# Fitting antibody loops to a charged face of a CBS domain protein

A surface rich in acidic side chains poses a chemical problem: its charges are comfortable in water, and a binder that covers them must offer something in return. The target here, a CBS domain protein from Halobacteria, mixes such groups with threonines and small hydrophobic patches across its loops and helices.

Target sequence: MSLDDLMRTDVVTTAPETPVDKVAAVMRDENVGSVVVVADGTPVGLVTDRDIAVRVAAGGEDPSTLTAESAMTPDPVTVDDDTGVFDLCTTMCDHEVRRMPVTDDGELVGIVTLDDLIVLLTAELGNLAGVIGAESPPY

Starting antibody Fv: VH: QVQLQQPGAELVKPGASVRLSCKASGYKMTGARMYWVRQRPGQGLQSIGGIRTGNGNTNFNERFKTKATLTVDKSSSIAYLQLNSLTSEDSAVYYCTRDEGYSVDPIFYYWGQGTLVTVSA VL: DIQMTQTTSSLSASLGDRVTISCRASQDVNKMLNWYQQKPDGTVKLLIYYAKSLNSGVSSRFSGSGSGTDYSLTIKNLEQEDIATYFCQQSYKTPVTFGGGTKLEIK

The two are predicted to dock like this:
């Protein structure tokens, strides 16, 4: 079972220099609550709609002058693209995250989510059940 | 080494449609946006719109919403621009361009050589 | 739409000169301003992004500056290969828009 089958390669990303008002517009237009901040192909942070709400609405900062880099949570939990599914599950659990950027030699190549992982595992259970049915005696 | 390959020229008649292709190669990430830019003879550059190659979502310059359709074939990494109801005012060079693949800012890092569309009776 | 104005449409200079090409936006584009070079054969490449960041593989003879509504591209030590048309482009608001271009000739 390959991460290629699990991960999404259509990742919503932004540059560290991008103003936060532009990041918020991207969140609205792409219908996402978070955006991965990428520098030189490497995931360096995560910006959430909550981060923006706290900095702008509560903190009064000007979103046109605030950058993604200044608003992000740095050093997101990531996994390598050769990571096995069980190690992926363990990492997600240990770090209490619902999504992780996937890297190949440190370069962003995708994202995995808890929801996608559950869908994959459910499909694999279905495949295994089919094997059991095919090999089981009829009664 | 990102490369964008476009056919050199298309000759079409008024009232017809044409579909321009742009084949992308040399990059790993499929979430990039492909953009199309028009340059009429002796004039500047004008954005037509863009498409995210991963999900097919489009963003058009309003002036082109009825003239143009953007599509992508993910399996072959080919983006398409279809122009409808051509007139002589559609005669231009049409460039495809691409962002770097990990920013949503429409910065045109890579450019095709352009396709010259000539609309002539 | 944000209008981008390059008031100088044509510019003539000598080899080795320093030239500055100006670009004005109809509203603040928050340094989301890019510069492109179009060679006479029609090939286009990105020179500068985010007002002042040099694209990979572009000569350090090129530099960008500006903020708000006023931006410029500077080319120092002009070389024959710099014969081209230079366009600014804002990426702050949709639809993205280009300036009219500044054609540089070497006399």
């Amino acid at each position: 079972m390959s991460l290629d089958d699990l991960m999404r390669t259509d990742v919503v990303t932004t540059a560290p220099e991008t103003p936060v008002d532009k990041v918020a517009a991207v969140m609205r237009d792409e219908n996402v609550g978070s955006v991965v901040v990428v520098a030189d192909g490497t995931p360096v942070g995560l910006v959430t709609d909550r981060d923006i709400a706290v900095r702008v609405a509560a903190g009064g900062e000007d979103p046109s002058t605030l950058t993604a880099e200044s608003a992000m949570t740095p050093d997101p939990v990531t996994v390598d693209d050769d990571t096995g599914v069980f190690d992926l599950c363990t990492t997600m659990c240990d770090h209490e995250v619902r999504r992780m950027p996937v890297t190949d030699d440190g370069e962003l190549v995708g994202i995995v989510t808890l929801d996608d992982l559950i869908v994959l595992l459910t499909a694999e259970l279905g495949n295994l059940a089919g094997v059991i049915g095919a090999e089981s005696p009829p009664y | 080494q990102v490369q964008l390959q476009q056919p050199g020229a298309e000759l079409v008649k008024p009232g017809a449609s044409v579909r321009l292709s742009c084949k992308a190669s040399g990059y790993k990430m499929t979430g990039a946006r492909m953009y199309w830019v028009r340059q009429r003879p002796g004039q500047g550059l004008q954005s037509i719109g863009g498409i995210r190659t991963g999900n097919g979502n489009t963003n058009f310059n309003e002036r082109f919403k009825t003239k143009a359709t953007l599509t992508v074939d993910k399996s072959s990494s080919i983006a398409y621009l279809q122009l409808n109801s051509l007139t002589s005012e559609d005669s231009a060079v049409y460039y495809c361009t691409r962002d770097e693949g990990y920013s949503v800012d429409p910065i045109f890092y890579y450019w095709g050589q352009g396709t010259l569309v000539t609309v002539s009776a | 739409d944000i209008q981008m104005t390059q008031t100088t449409s044509s510019l003539s200079a000598s080899l080795g000169d320093r030239v500055t090409i100006s670009c004005r936006a109809s509203q603040d584009v928050n340094k989301m301003l890019n510069w492109y070079q179009q060679k006479p054969d029609g090939t286009v490449k990105l020179l500068i992004y985010y007002a002042k960041s040099l694209n990979s593989g572009v000569s350090s003879r090129f530099s960008g500056s500006g903020s708000g509504t006023d931006y410029s591209l500077t080319i120092k030590n002009l070389e024959q290969e710099d014969i081209a048309t230079y366009f600014c482009q804002q990426s702050y608001k949709t639809p993205v828009t280009f300036g009219g271009g500044t054609k540089l000739e070497i006399k």

Residues are numbered sequentially along each chain, without an antibody numbering scheme. Binder residues are labelled heavy or light, and all others belong to the target. Every structure and effect on binding below is a computed estimate, and none has been measured. Each trial edits the parent, the best design so far.

## The loop from Ala15 to Pro19

Trial 1 makes heavy D105F + light Y50S. Heavy Asp105 hydrogen-bonds to Thr18, and light Tyr50 rests against Ala15 and Glu17. The variant's interaction is predicted to lose much of the parent's strength. No reliable bound arrangement emerges. Removing a polar anchor and an aromatic surface together may leave this loop too little to hold.

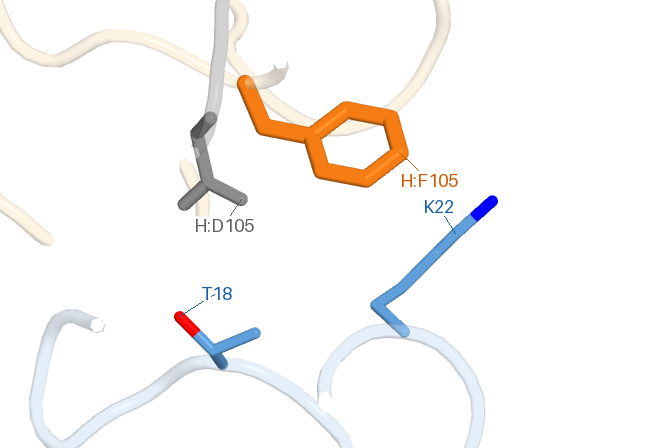
Heavy D105F near Thr18 and Lys22, with the old side chain in gray, the new one in orange and target residues in blue. Throughout, dashed lines are the polar contacts of just the one model drawn; only those that persist from model to model count as bonds in the text.

Trial 2 tests heavy V104I + light Y50F. Heavy Val104 touches Val26 and pairs its backbone with that of Thr13, while light Tyr50 lies on Ala15 and Glu17. Predicted affinity stands above the parent's, and both edits are carried forward. Light Phe50 keeps the same neighbours, suggesting that the hydroxyl is dispensable. Heavy Ile104 meets Asp29, and heavy Tyr102 shifts onto Asp10, Val11 and Val12. A snugger hydrophobic fit is plausible, though neither edit is tested alone.

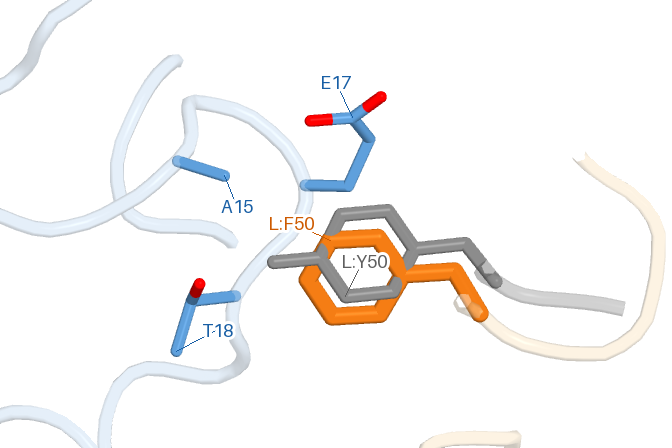
Light Y50F beside Ala15, Glu17 and Thr18.

Trial 3 introduces light S53K, replacing a serine with no lasting target contact. In the model, this renders the binder stickier toward the target, and the edit joins the parent. Light Lys53 lies against Glu17 and forms a salt bridge with it. The likely benefit is a positive charge on a side chain long enough to reach the carboxylate.

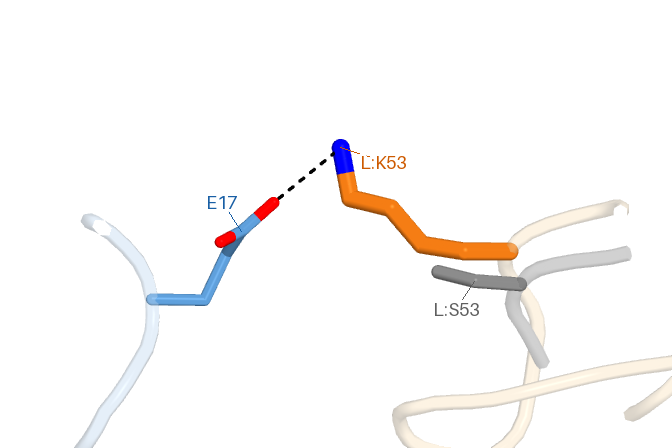
Light S53K beside Glu17.

## The heavy loops and the light-chain flank

Trial 4 combines heavy K28G + heavy S103A. In the parent, heavy Lys28 forms a salt bridge with Glu107, whereas heavy Ser103 has no regular partner. With these edits, the complex is expected to be less stable, so they are dropped. Heavy Ala103 makes a backbone hydrogen bond to Thr13, but heavy Gly28 reaches nothing. The lost charge pair, or glycine's extra flexibility, may outweigh the new bond.

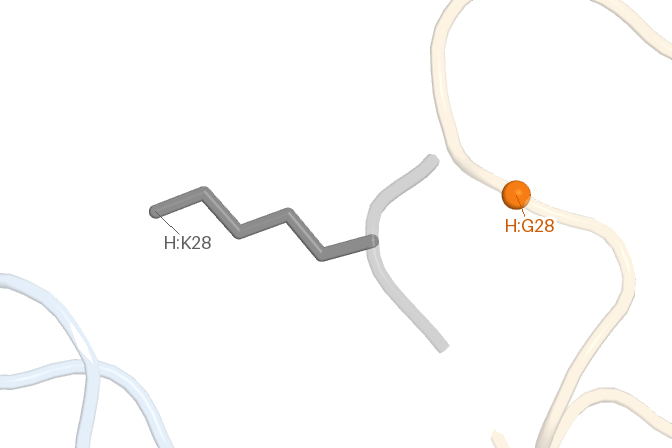
Heavy K28G, with the old binder laid onto the new pose and no target residue near enough to draw.

Trial 5 makes heavy Y102F + heavy S103K + light Y92L. Heavy Tyr102 touches Thr13, and heavy Ser103 is unengaged. Light Tyr92 lies against Asp21, hydrogen-bonds to it and bonds through its backbone to Lys22. The modelled interaction weakens sharply against the parent. Without a dependable pose, the cause cannot be traced, though a long lysine could crowd the tip of CDR-H3.

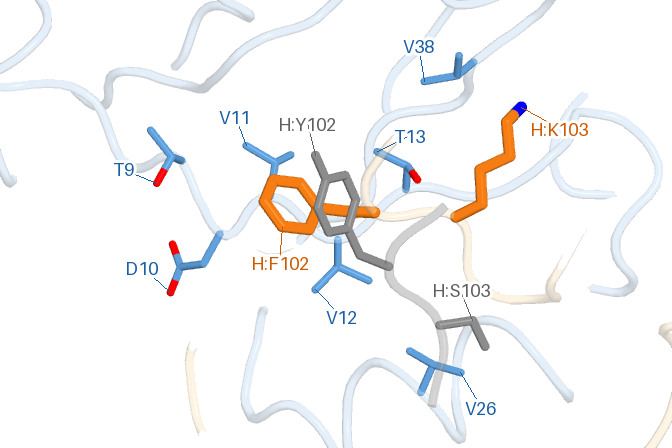
Heavy Y102F + heavy S103K near Thr9 through Thr13, Val26 and Val38.

Trial 6 tries light M32Y + light F50W. Light Met32 contacts Pro19 and Lys22, and light Phe50 covers Ala15. Computed affinity falls far below the parent's. The model finds no convincing way to dock the variant. Both replacements are bulkier, and this stretch of the interface may lack room for them together.

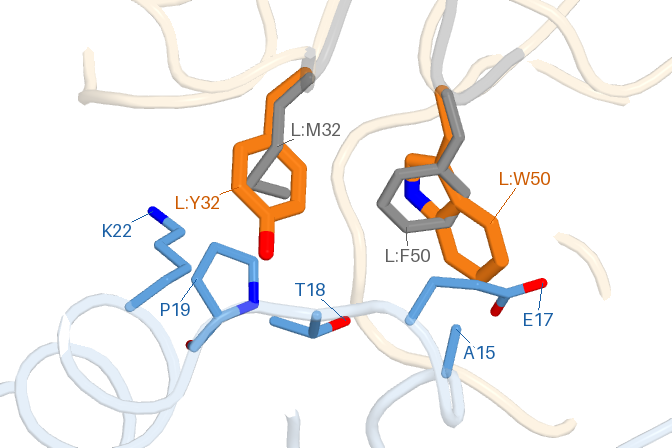
Light M32Y + light F50W near Ala15, Glu17, Thr18, Pro19 and Lys22, with the variant laid onto the earlier design's pose.

Trial 7 pairs light S91R + light Y92H. Light Ser91 only grazes Lys22, while light Tyr92 engages Asp21 and Lys22. The pair is predicted to leave the binder much less sticky. Light His92 keeps the backbone bond to Lys22 but lets go of Asp21, and light Arg91 merely brushes Thr18 and Lys22. A large cation beside a target lysine is a plausible liability, since it brings repulsion without finding an acidic partner.

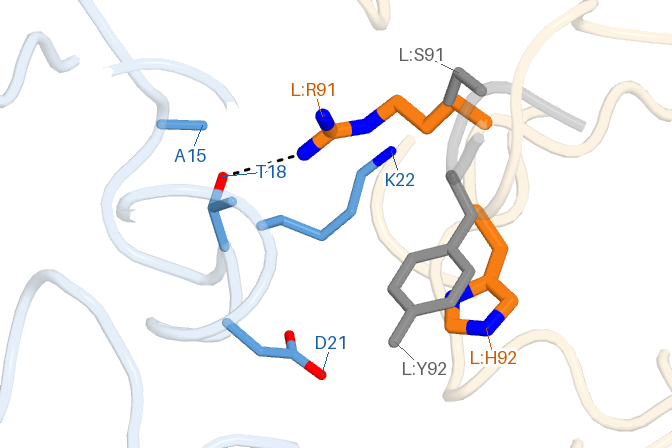
Light S91R + light Y92H near Ala15, Thr18, Asp21 and Lys22.

## The interface rim, around Thr9 and Ser64

Trial 8 makes heavy G31N + light N30R + light K93R. Heavy Gly31 and light Lys93 skim Thr9 and Lys22, respectively. Light Asn30 touches Pro19 and hydrogen-bonds to the Ser64 backbone. If the binder acquires these edits, the complex is expected to lose stability. Heavy Asn31 reaches Asp10, light Arg30 adds a hydrogen bond to Ser64, and light Arg93 has no steady partner. Elsewhere, backbone bonds involving Asp10 and Lys22 disappear. These mixed changes do not clearly explain the decline.

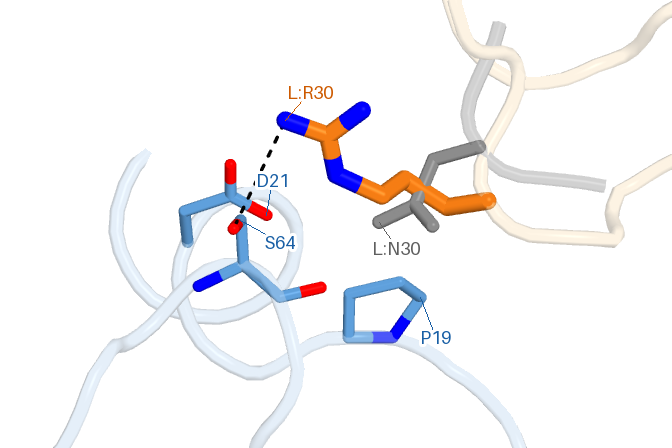
Light N30R near Pro19, Asp21 and Ser64.

Trial 9 tests heavy G31N + heavy P106D. Heavy Gly31 sits at the edge of Thr9, and heavy Pro106 makes no consistent contact. The predicted interaction gains strength over the parent, which takes on both edits. Heavy Asn31 settles against Thr9 and Asp10, heavy Asp106 forms a salt bridge with Lys22, and heavy Asp105 now engages Thr14 and the Ala15 backbone. The same backbone bonds vanish as in trial 8, so their loss alone is unlikely to explain that result. Pairing Lys22 with an acid probably helps, although that edit is not isolated.

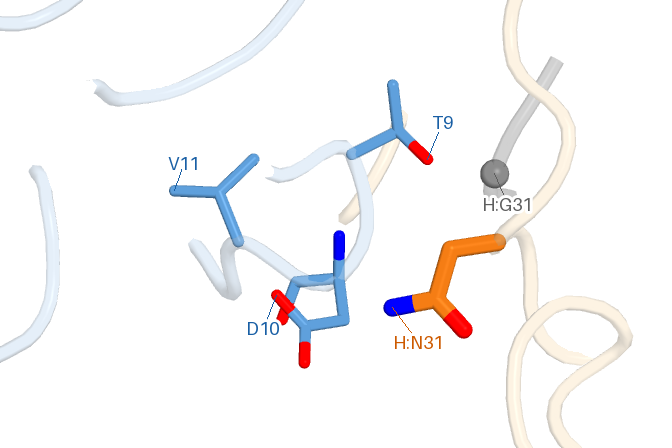
Heavy G31N beside Thr9, Asp10 and Val11.

Trial 10 introduces heavy A32Y, at an alanine that does not engage the target. Modelled affinity stands below the parent's. Heavy Tyr32 finds no partner either, and nearby contacts reshuffle: heavy Asn31 leaves Asp10, while heavy Arg52 gains a salt bridge to it. The ring may disturb the loops from within, but the contacts give no clear explanation.

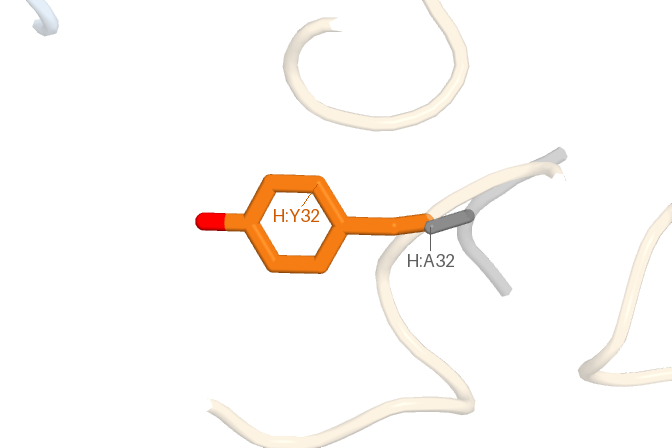
Heavy A32Y, with no target residue close enough to be shown.

## The helix from Asp21 to Glu30 and its neighbouring loop

Trial 11 combines heavy G54A + light Y92L + light T94R. Heavy Gly54 and light Thr94 have no steady contacts, while light Tyr92 touches Pro19 and hydrogen-bonds to Asp21. The model makes this binder stickier, and it becomes the parent. Heavy Ala54 meets Asp10, and light Leu92 keeps Pro19 while releasing Asp21. Light Arg94 lies across Val26 and forms a salt bridge with Glu30, which may compensate for its closeness to the positive Lys22. Leucine at light 92, also present in trial 5, thus appears acceptable in this setting.

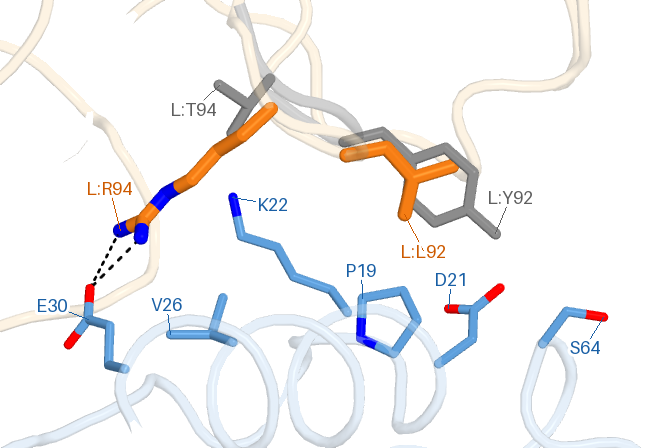
Light Y92L + light T94R near Pro19, Asp21, Lys22, Val26, Glu30 and Ser64.

Trial 12 makes heavy Y102H. The tyrosine rests on Asp10 and shares a backbone hydrogen bond with Thr13. With histidine there, the complex is predicted to be about as stable as before, and the parent is retained. Heavy His102 preserves both contacts and adds Val11, though heavy Asn31 loses its hydrogen bond to Thr9. Either ring seems to serve, perhaps because the bond to Thr13 comes from the backbone.

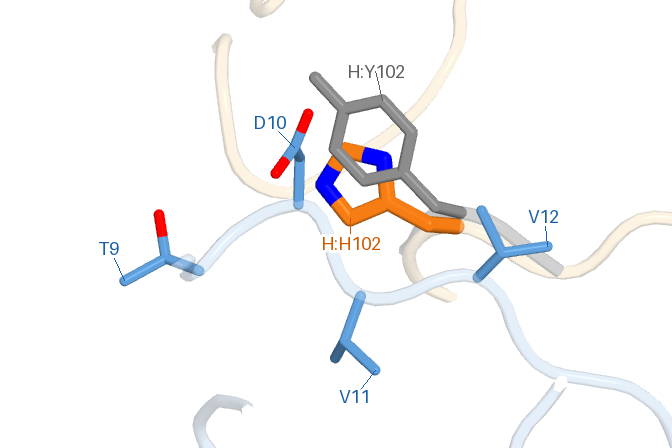
Heavy Y102H beside Thr9, Asp10, Val11 and Val12.

Trial 13 tries heavy R33K + light R94I. Both arginines form salt bridges with Glu30, and light Arg94 also covers Val26 near Lys22. The computed interaction loses strength against the parent. Heavy Lys33 keeps its salt bridge, but light Ile94 falls out of contact, and light Leu92 leaves Pro19. Isoleucine's lack of reach and charge is the likelier cause, although the lysine may contribute.

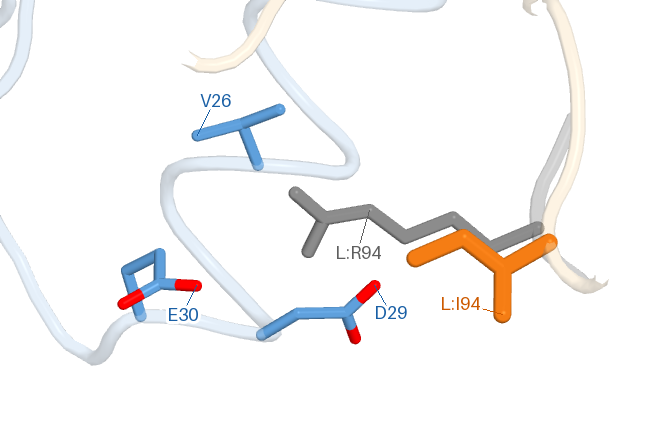
Light R94I near Val26, Asp29 and Glu30.

Trial 14 pairs heavy I104K + light F50L. Heavy Ile104 now nestles among Thr14, Val23 and Val26, with backbone bonds to Thr13 and Lys22, while light Phe50 covers Ala15. Predicted affinity drops far below the parent's. Heavy Lys104 keeps Thr13 and Val26 but shifts toward Val12 and Glu30, without forming a salt bridge. Light Leu50 trades Ala15 for Glu17. An unpaired charge among valines is probably costly, and losing the aromatic ring may add to the cost.

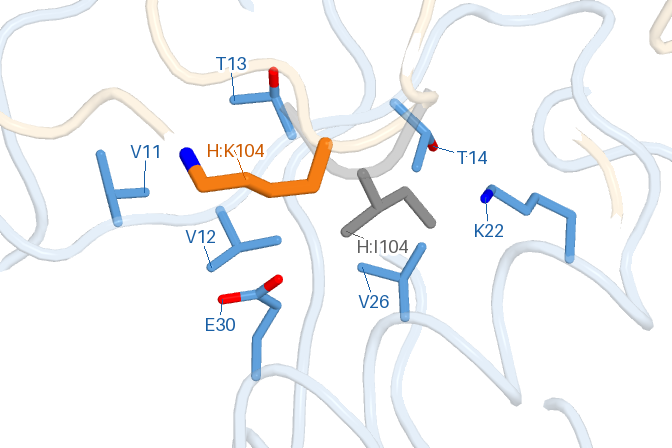
Heavy I104K near Val11 through Thr14, Lys22, Val26 and Glu30.

Trial 15 tests heavy R33Y + heavy I104L. Heavy Arg33 pairs with Glu30, and heavy Ile104 occupies the patch formed by Thr14, Val23 and Val26. These edits are predicted to render the binder less sticky. Heavy Tyr33 offers Glu30 a neutral hydrogen bond in place of the salt bridge. Heavy Leu104, like the lysine before it, leaves Thr14 and Val23 for Val12 and Glu30. Both charge and branching may matter, but their effects cannot be separated here.

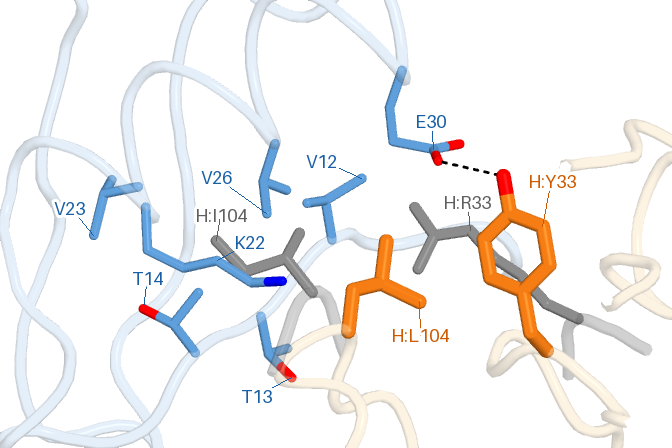
Heavy R33Y + heavy I104L near Val12, Thr13, Thr14, Lys22, Val23, Val26 and Glu30.

## The interface as a whole

The best design comes from trial 11 and carries heavy G31N + G54A + V104I + P106D and light Y50F + S53K + Y92L + T94R. It is predicted to bind far better than the starting Fv, with a confidently modelled interface.

Final sequence: VH: QVQLQQPGAELVKPGASVRLSCKASGYKMTNARMYWVRQRPGQGLQSIGGIRTANGNTNFNERFKTKATLTVDKSSSIAYLQLNSLTSEDSAVYYCTRDEGYSIDDIFYYWGQGTLVTVSA VL: DIQMTQTTSSLSASLGDRVTISCRASQDVNKMLNWYQQKPDGTVKLLIYFAKKLNSGVSSRFSGSGSGTDYSLTIKNLEQEDIATYFCQQSLKRPVTFGGGTKLEIK

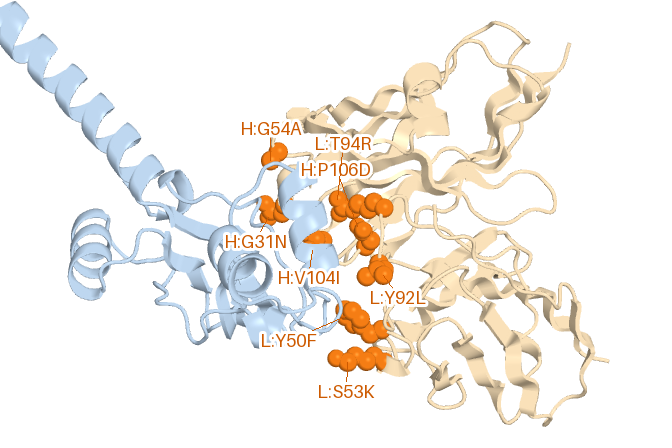
The final complex, with the target in pale blue, the binder in pale orange and side chains that differ from the start as orange spheres.

The predictions favor a hydrophobic centre held by CDR-H3, whose backbone bonds to Thr13 at heavy 102 and 104. Isoleucine at heavy 104 suits Val23 and Val26, tyrosine or histidine serves at heavy 102, and aspartate at heavy 105 hydrogen-bonds to Thr14, Ala15 and Thr18. Alongside, light Phe50 covers Ala15, and light Asn30, Met32 and Leu92 surround Pro19.

Around that centre, they favor matched charges: light Lys53 for Glu17, heavy Asp106 for Lys22, heavy Arg33 and light Arg94 for Glu30, and heavy Arg52 for Asp10 and Glu30. Compact side chains, heavy Asn31 and Ala54, fit beside Thr9 and Asp10.

Although most edits were tested in combination, the predictions argue against giving up salt bridges, placing unpaired cations at heavy 104 or light 91, and adding bulky rings at heavy 32 or at light 32 and 50 together.